# Nanobody substitutions against a Rho-GAP domain-containing protein

The target was a Rho-GAP domain-containing protein from Betaproteobacteria, possibly a single domain of it. Its site was mostly helical, mixing hydrophobic side chains with polar and charged ones.

Target sequence: MSTAGLFSRTGVRYEVALDVLGAIIAHHSEQIAIERDKPQPDENAIKVAELAKSSLRDLREALEPDDEDGIESVIQRFGQQARDLYASN

Starting nanobody: QVQLQESGGGLVQAGGSLRLSCAASGSIFGINIMGWYRQAPGKEREFVATITNSGDTFYADSVKGRFTISRDNAKNTVYLQMNSLKPEDTAVYYCAVIDYFNLLDLGAPAYWGQGTQVTVSS

Computed backbone of the complex, before any changes:
């Protein structure tokens, strides 16, 4: 197995993890916009969604390309939610 | 796994102040969101406050303006400053690691400590 194949596969999984987190962040942004357009927005729901976005951005920013365990943990924990978002689009 | 060590509980008169501390161990990925819950006698555990790694906070309505959560990431320590305490704040206070999924859809934290008693006399 070539070294390029190993690093390329790891690099692909890293990008998948970043994209998974990015999709969920984008979903929260959309839900916040919908809530703000309501006649009586739920300010607590908006704050919770903003907190969730902050949490996922922190995780995305902290994830390193050589952290295989962290990468796979993100995909395992968040992958189904992201897939569900893709399917609804 | 994450381990949580709480301190700072005690007996205080109404109107007084108390500061809780929670030292957390574990990887940074496991300590992304920290928080406090409390359980009064005969009641269900309830959310009090949460803080992200970057310092964004959220509070239960019952404590807004009186309690402040903060963290020192260099020490992996979270604090709860409790001011203007009332008898209804009497509870066991639990430090918790709050998973993203706990924050949005579920009430149970991923990990929590043994708790520290806070008793507010009238």
């Amino acid at each position: 197995m070539s070294t390029a194949g190993l690093f390329s596969r790891t690099g692909v999984r890293y990008e998948v993890a970043l994209d998974v987190l990015g999709a969920i962040i984008a979903h929260h942004s959309e839900q916040i916009a919908i809530e703000r357009d309501k006649p009586q927005p739920d300010e607590n729901a908006i704050k919770v969604a903003e907190l969730a976005k902050s949490s996922l951005r922190d995780l995305r920013e902290a994830l390193e390309p050589d952290d295989e365990d962290g990468i796979e943990s993100v995909i395992q924990r968040f992958g189904q939610q992201a897939r569900d978002l893709y399917a609804s689009n | 796994q994450v381990q949580l060590q709480e301190s700072g509980g005690g007996l205080v008169q109404a109107g007084g102040s108390l500061r809780l501390s929670c030292a957390a161990s574990g990887s940074i990925f496991g300590i992304n969101i920290m928080g406090w819950y409390r359980q009064a006698p005969g009641k269900e555990r309830e959310f009090v406050a949460t803080i992200t790694n970057s310092g964004d906070t959220f509070y239960a309505d019952s404590v807004k303006g009186r309690f402040t959560i903060s963290r020192d990431n260099a020490k992996n320590t979270v604090y709860l400053q409790m001011n203007s305490l009332k008898p209804e704040d009497t509870a066991v206070y639990y430090c918790a690691v709050i998973d993203y999924f706990n924050l949005l859809d579920l009430g149970a934290p991923a990990y929590w400590g043994q708790g520290t008693q806070v008793t507010v006399s009238s």

Nothing was tested at the bench; all structures and effects on binding were computed. Each candidate was compared with the template, the best design up to that point. Numbering runs sequentially along each chain.

## p.Asp99Trp

Binder Asp99, in CDR3, formed a salt bridge with target Arg77. Tryptophan there reduced predicted binding. No reliable pose emerged, possibly because a bulky neutral ring could not replace the charge pairing.

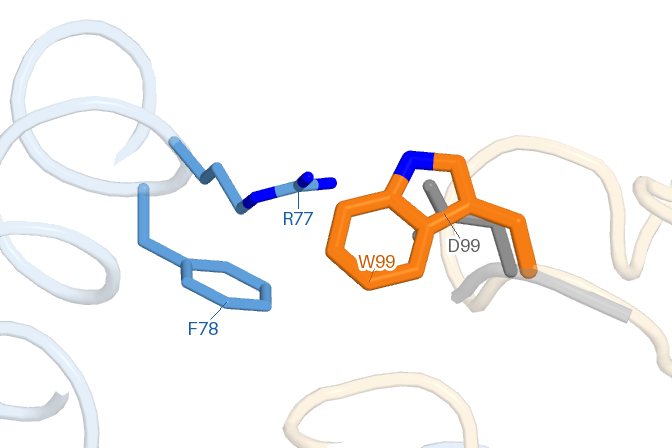
p.Asp99Trp near target Arg77 and Phe78, with the old side chain gray, the new one orange and target residues blue. The close-ups each come from a single predicted structure, whose polar contacts are dashed; the text goes by what most predictions agree on, which may be fewer bonds.

## p.Phe29Asp, p.Thr50Ile and p.Leu103Ile

CDR1 Phe29 lay against target Leu59 and Leu63, CDR2 Thr50 grazed target Leu51, and CDR3 Leu103 covered target Val48, Leu51 and Ala52. Predicted binding was essentially unchanged, and the template stayed. Asp29 only brushed target Ser73 and Arg77, Ile50 settled against Leu51, and Ile103 lost Val48. Gains and losses may have cancelled.

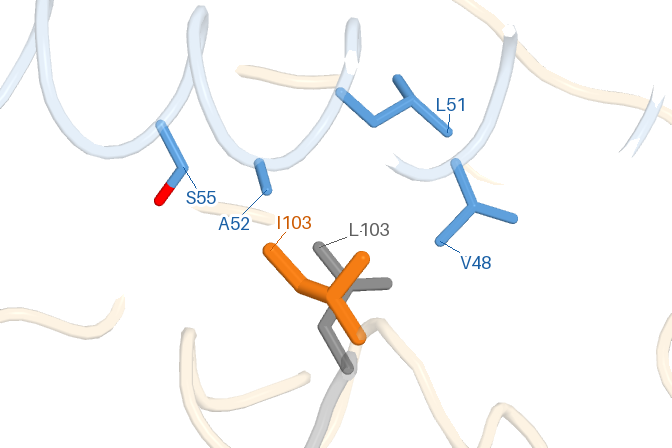
p.Leu103Ile beside target Val48, Leu51, Ala52 and Ser55.

## p.Phe58Leu, p.Leu103Tyr and p.Leu104Asn

CDR2 Phe58 contacted target Asn44, Lys47 and Leu51. In CDR3, Leu103 met target Val48, Leu51 and Ala52, and Leu104 met His28. Together the substitutions reduced predicted binding. The pose was uncertain, though more polar side chains plausibly suited this greasy patch poorly.

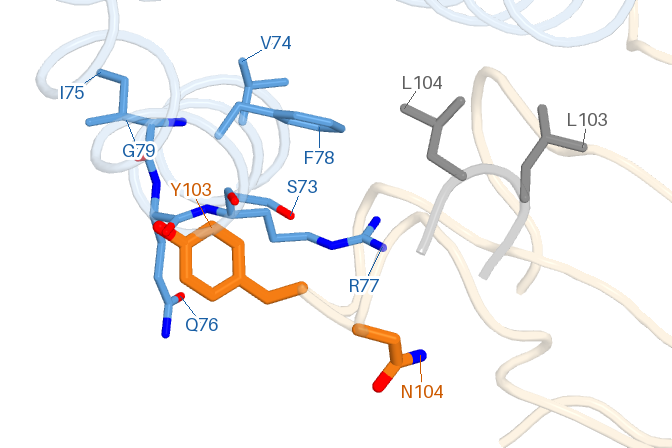
p.Leu103Tyr and p.Leu104Asn overlaid on the template's pose, with target Ser73 through Gly79.

## p.Gly30Ser

Gly30, in CDR1, had no consistent contact with the target. Serine improved predicted binding and entered the template. It made no lasting contact either, so contacts did not explain the gain; it may have restrained the loop.

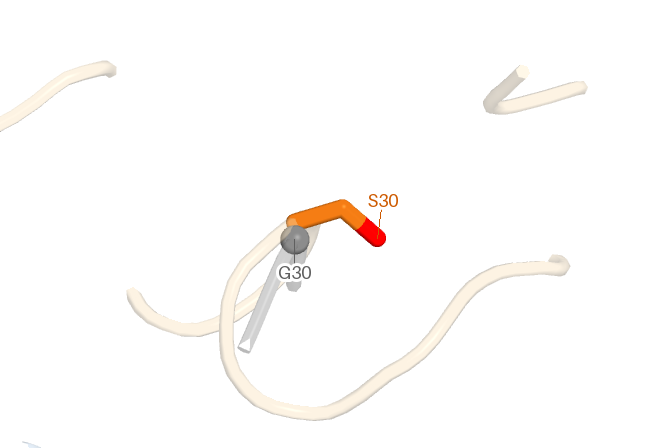
p.Gly30Ser, with no target residue near enough to draw.

## p.Asn32Gly and p.Asp99Arg

CDR1 Asn32 hydrogen-bonded to target Ser55 and touched Leu59, while binder Asp99 paired with target Arg77. Predicted binding was greatly reduced, with no dependable pose. Repulsion between arginines was a likely contributor, but could not be separated from the loss of the asparagine.

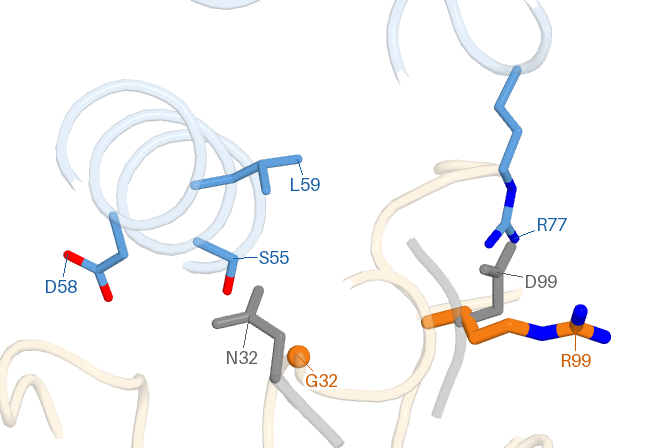
p.Asn32Gly and p.Asp99Arg with target Ser55, Asp58, Leu59 and Arg77.

## p.Phe58Gln

Binder Phe58 now rested on target Asn44, Lys47 and Val48. Glutamine sharply reduced predicted binding and left the pose unresolved. A polar amide was probably a poor cover for the valine and the lysine's hydrocarbon stem.

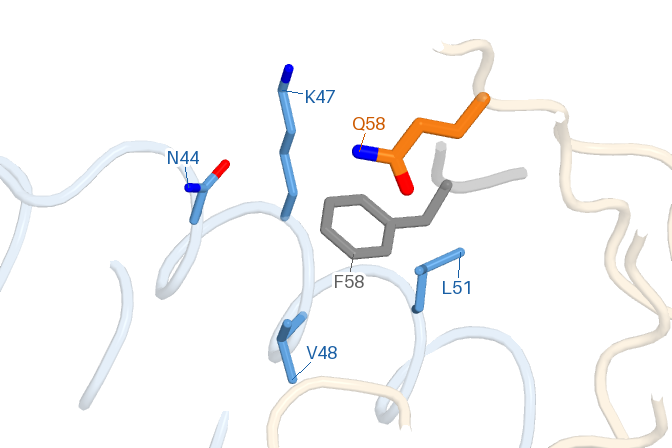
p.Phe58Gln beside target Asn44, Lys47, Val48 and Leu51.

## p.Thr50Gly

In this template, binder Thr50 leaned on target Leu51. With glycine, predicted binding was greatly reduced. The complex could not be placed reliably; deleting the side chain may have left a gap and loosened the base of CDR2.

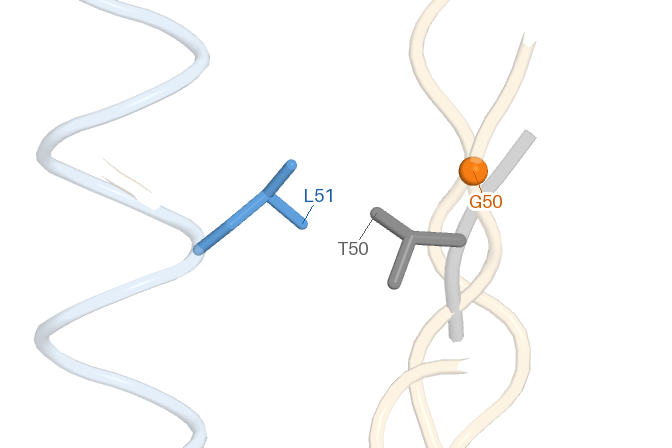
p.Thr50Gly next to target Leu51.

## p.Tyr100Trp

CDR3 Tyr100 hydrogen-bonded to target His28 and Gln81 and nestled against Ala52, Leu56 and Phe78. Tryptophan strongly reduced predicted binding, yielding no trustworthy pose. The pocket seemed to need tyrosine's size or hydroxyl, beyond aromatic character alone.

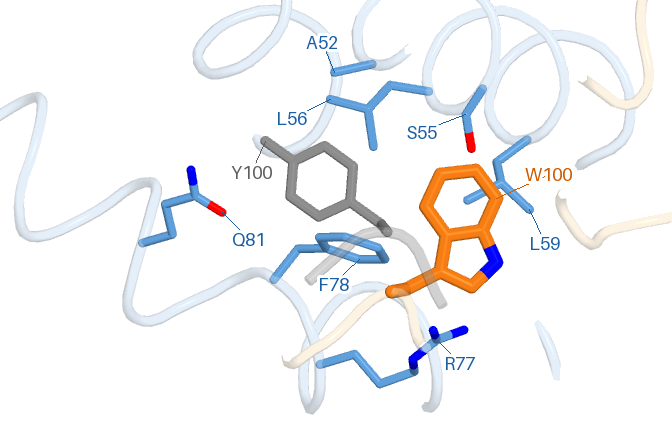
p.Tyr100Trp overlaid on the template's pose, near target Ala52, Leu56, Phe78 and Gln81.

## p.Thr52Ile, p.Asn53Ser and p.Asp56Gly

In CDR2, Thr52 touched target Leu51, both Thr52 and Asp56 hydrogen-bonded to target Ser54, and Asn53 met target Asp58 through packing and a backbone hydrogen bond. The candidate improved predicted binding, and all three substitutions were carried forward.

Ile52 spread across target Leu51, Ser54 and Ser55, Ser53 hydrogen-bonded to target Asp58, and Gly56 skimmed target Leu51. Hydrogen bonds from binder Asn32 to target Ser55 and between the two chains' Ser54 residues also disappeared. Broader packing may have outweighed the lost polar contacts, although no substitution was tested alone.

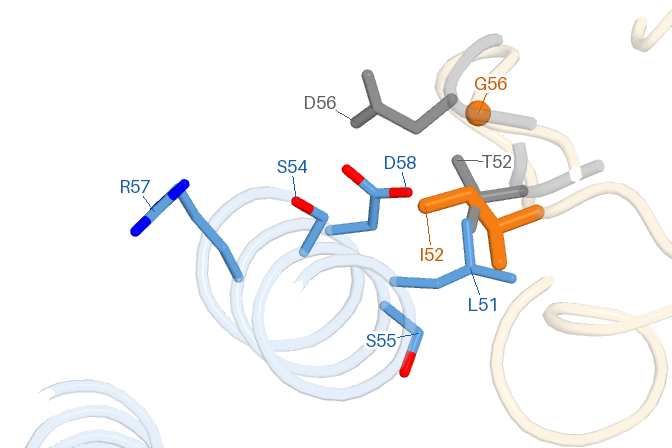
p.Thr52Ile and p.Asp56Gly with target Leu51, Ser54, Ser55 and Asp58.

## p.Ser54Gln and p.Tyr100Val

CDR2 Ser54 hydrogen-bonded to target Asp58 through its backbone and side chain. Binder Tyr100 still bonded to target His28 amid Ala52, Leu56 and Phe78. Replacing both greatly reduced predicted binding, and no clear pose formed. Valine was probably too short for the pocket, though glutamine may also have hurt.

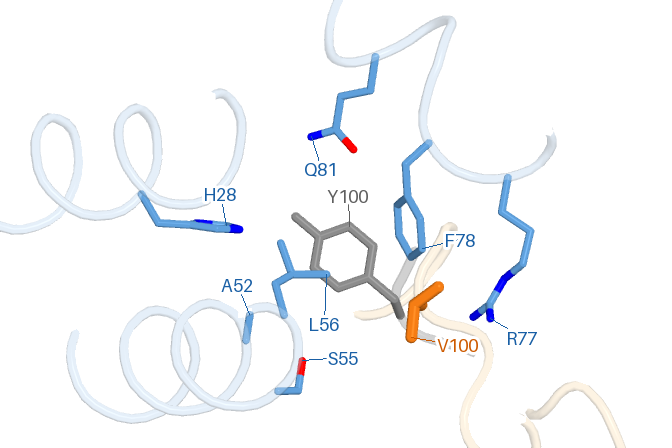
p.Tyr100Val overlaid on the template's pose, near target His28, Ala52, Leu56 and Phe78.

## p.Leu103Ile

Binder Leu103 sat against target Leu51 and Ala52. Isoleucine left predicted binding about unchanged and was not adopted. It kept both contacts, although binder Phe29 lost target Gly70, suggesting that either aliphatic shape fitted.

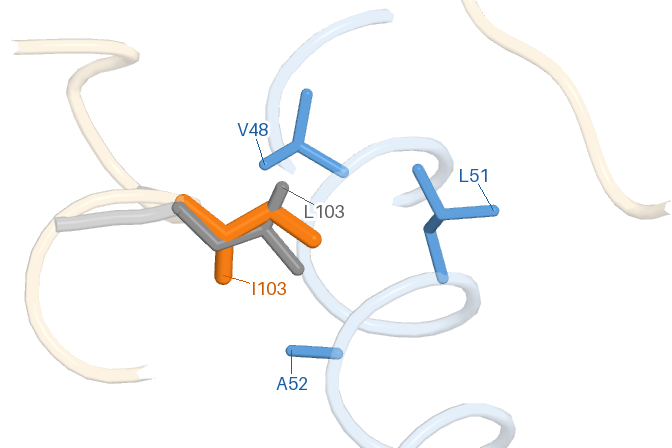
p.Leu103Ile beside target Val48, Leu51 and Ala52.

## p.Leu103Phe and p.Leu104Val

Binder Leu103 touched target Leu51 and Ala52, and its neighbor Leu104 touched target Val48. Predicted binding was reduced. Phe103 added Val48 to its contacts, but Val104 scarcely reached target His28 and Ala52. Shortening position 104 may have cost more than the ring supplied.

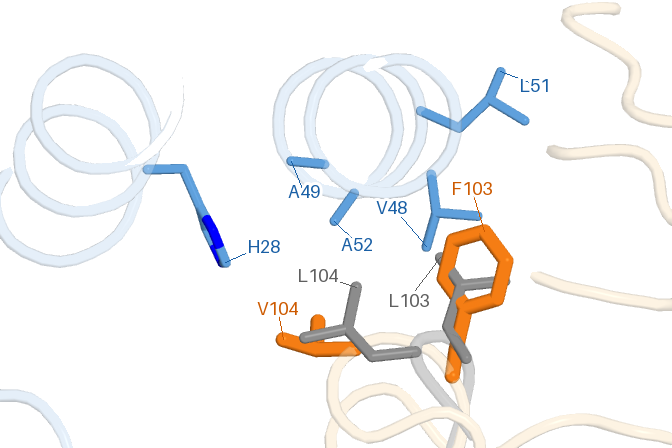
p.Leu103Phe and p.Leu104Val with target His28, Val48, Leu51 and Ala52.

## p.Asn32Ser and p.Phe58Leu

Binder Asn32 lay on target Leu59, and binder Phe58 on target Asn44, Lys47 and Val48. This pair reduced predicted binding. Ser32 held no stable contact, and Leu58 kept only Lys47. In CDR1, Ile28 also lost target Ala62, while Phe29 lost target Val74 and its backbone hydrogen bond to Arg77. The smaller side chains apparently loosened both ends of the interface.

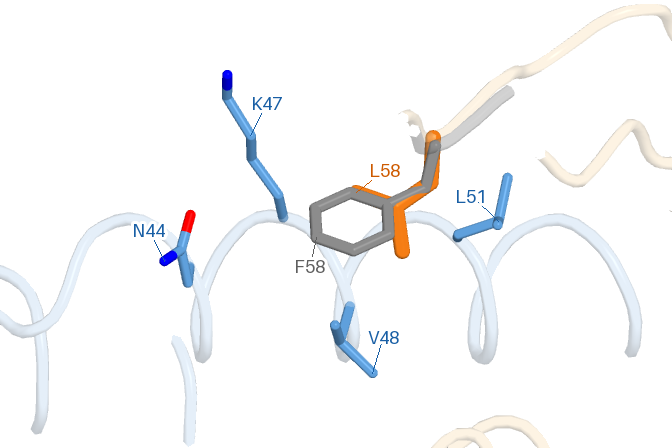
p.Phe58Leu beside target Asn44, Lys47, Val48 and Leu51.

## p.Phe58Ile and p.Phe101Glu

Binder Phe58 contacted target Asn44, Lys47 and Val48, while CDR3 Phe101 lay against target Arg77 and Phe78. Predicted binding improved, making this candidate the template. Ile58 covered target Lys47, Val48 and Leu51, whereas Glu101 only grazed Arg77. Isoleucine may have fitted the helix better, and glutamate may have offered loose charge attraction, but their contributions were not separated.

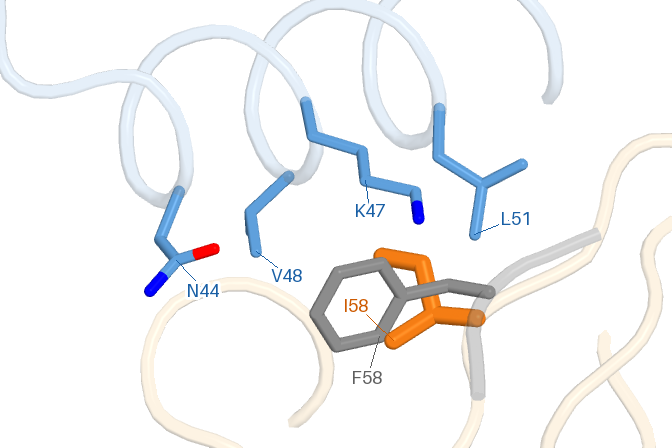
p.Phe58Ile beside target Asn44, Lys47, Val48 and Leu51.

## p.Leu104Trp

Binder Leu104 at this stage touched target His28. Tryptophan improved predicted binding and was kept. It retained His28 and added target Val48 and Ala52, so the broad indole probably buried surface that leucine could not span.

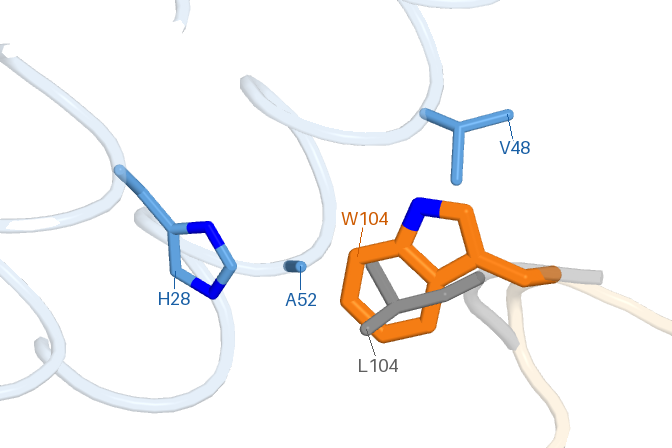
p.Leu104Trp with target His28, Val48 and Ala52.

## p.Tyr100Lys

Binder Tyr100 held its hydrogen bond to target His28 and its packing against Ala52, Leu56 and Phe78. With lysine, predicted binding was severely reduced. No credible pose was found, consistent with losing the ring and putting a charge into a largely nonpolar pocket.

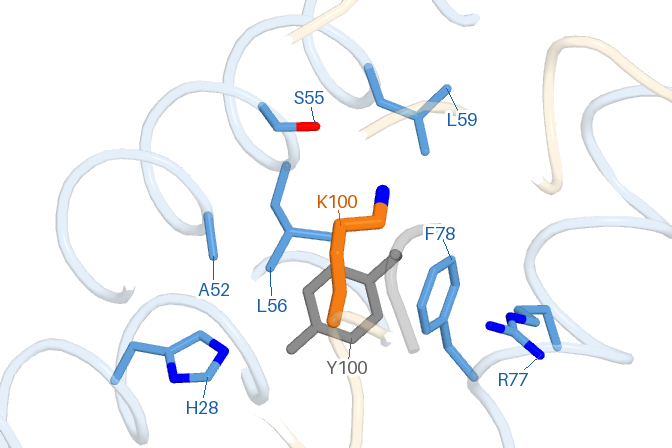
p.Tyr100Lys among target His28, Ala52, Leu56 and Phe78.

## p.Ile52Val and p.Gly56Ala

Binder Ile52 spanned target Leu51, Ser54 and Ser55, and binder Gly56 lightly touched Leu51. The two substitutions greatly reduced predicted binding. Val52 lost target Ser54, and Ala56 only brushed that residue and Leu51. Binder Asn32 gained packing and a hydrogen bond with target Ser55, while binder Phe29 lost target Gly70. These modest shifts hardly explained so large an effect; the turn may have needed glycine's backbone freedom.

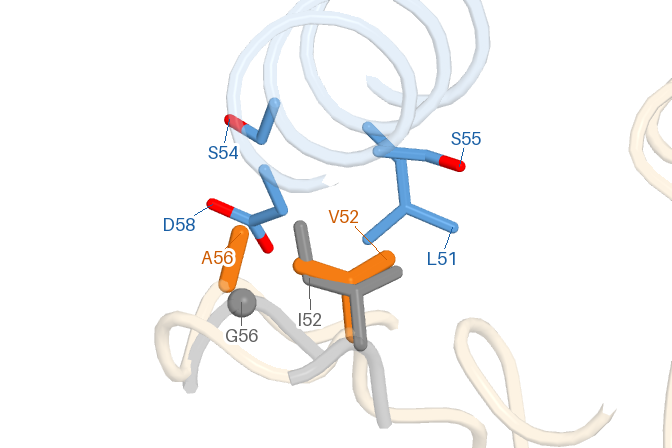
p.Ile52Val and p.Gly56Ala with target Leu51, Ser54, Ser55 and Asp58.

## The resulting design

The best design was the candidate that introduced p.Leu104Trp, which also carried p.Gly30Ser, p.Thr52Ile, p.Asn53Ser, p.Asp56Gly, p.Phe58Ile and p.Phe101Glu. Its predicted binding was greatly improved over the start, and its interface was modelled with confidence.

Final sequence: QVQLQESGGGLVQAGGSLRLSCAASGSIFSINIMGWYRQAPGKEREFVATIISSGGTIYADSVKGRFTISRDNAKNTVYLQMNSLKPEDTAVYYCAVIDYENLWDLGAPAYWGQGTQVTVSS

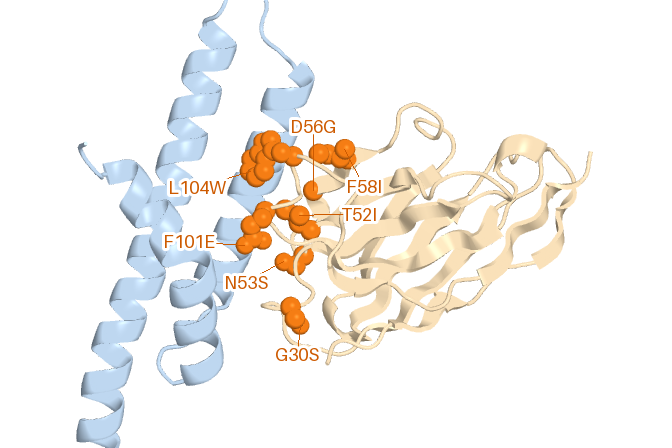
The whole final complex, with the target pale blue, the binder pale orange and substituted side chains as orange spheres.

## What this target wants from a binder

The predictions favored tyrosine at binder position 100, bonded to target His28 and seated against Ala52, Leu56 and Phe78. They also favored hydrophobic cover along the target helix from Lys47 to Ser55, supplied by binder Trp104, leucine or isoleucine at 103, and Ile52 and Ile58, though those two arrived with other substitutions. In the final model, binder Phe29 covered a second patch around target Leu59, Leu63 and Val74, while binder Asn32 and Ser54 hydrogen-bonded to the target's Ser55 backbone and Asp58, respectively. Binder Ser30 helped without steady contact.

On the binder, the predictions disfavored every tested replacement of Tyr100, glutamine at 58, glycine at 50, and valine at 52 combined with alanine at 56. Candidates with leucine at 58, or smaller residues at 32 or 104, also had reduced predicted binding, always alongside other changes. Keeping Asp99 was favored over both candidates that replaced it, although its salt bridge to target Arg77 was absent from the final interface.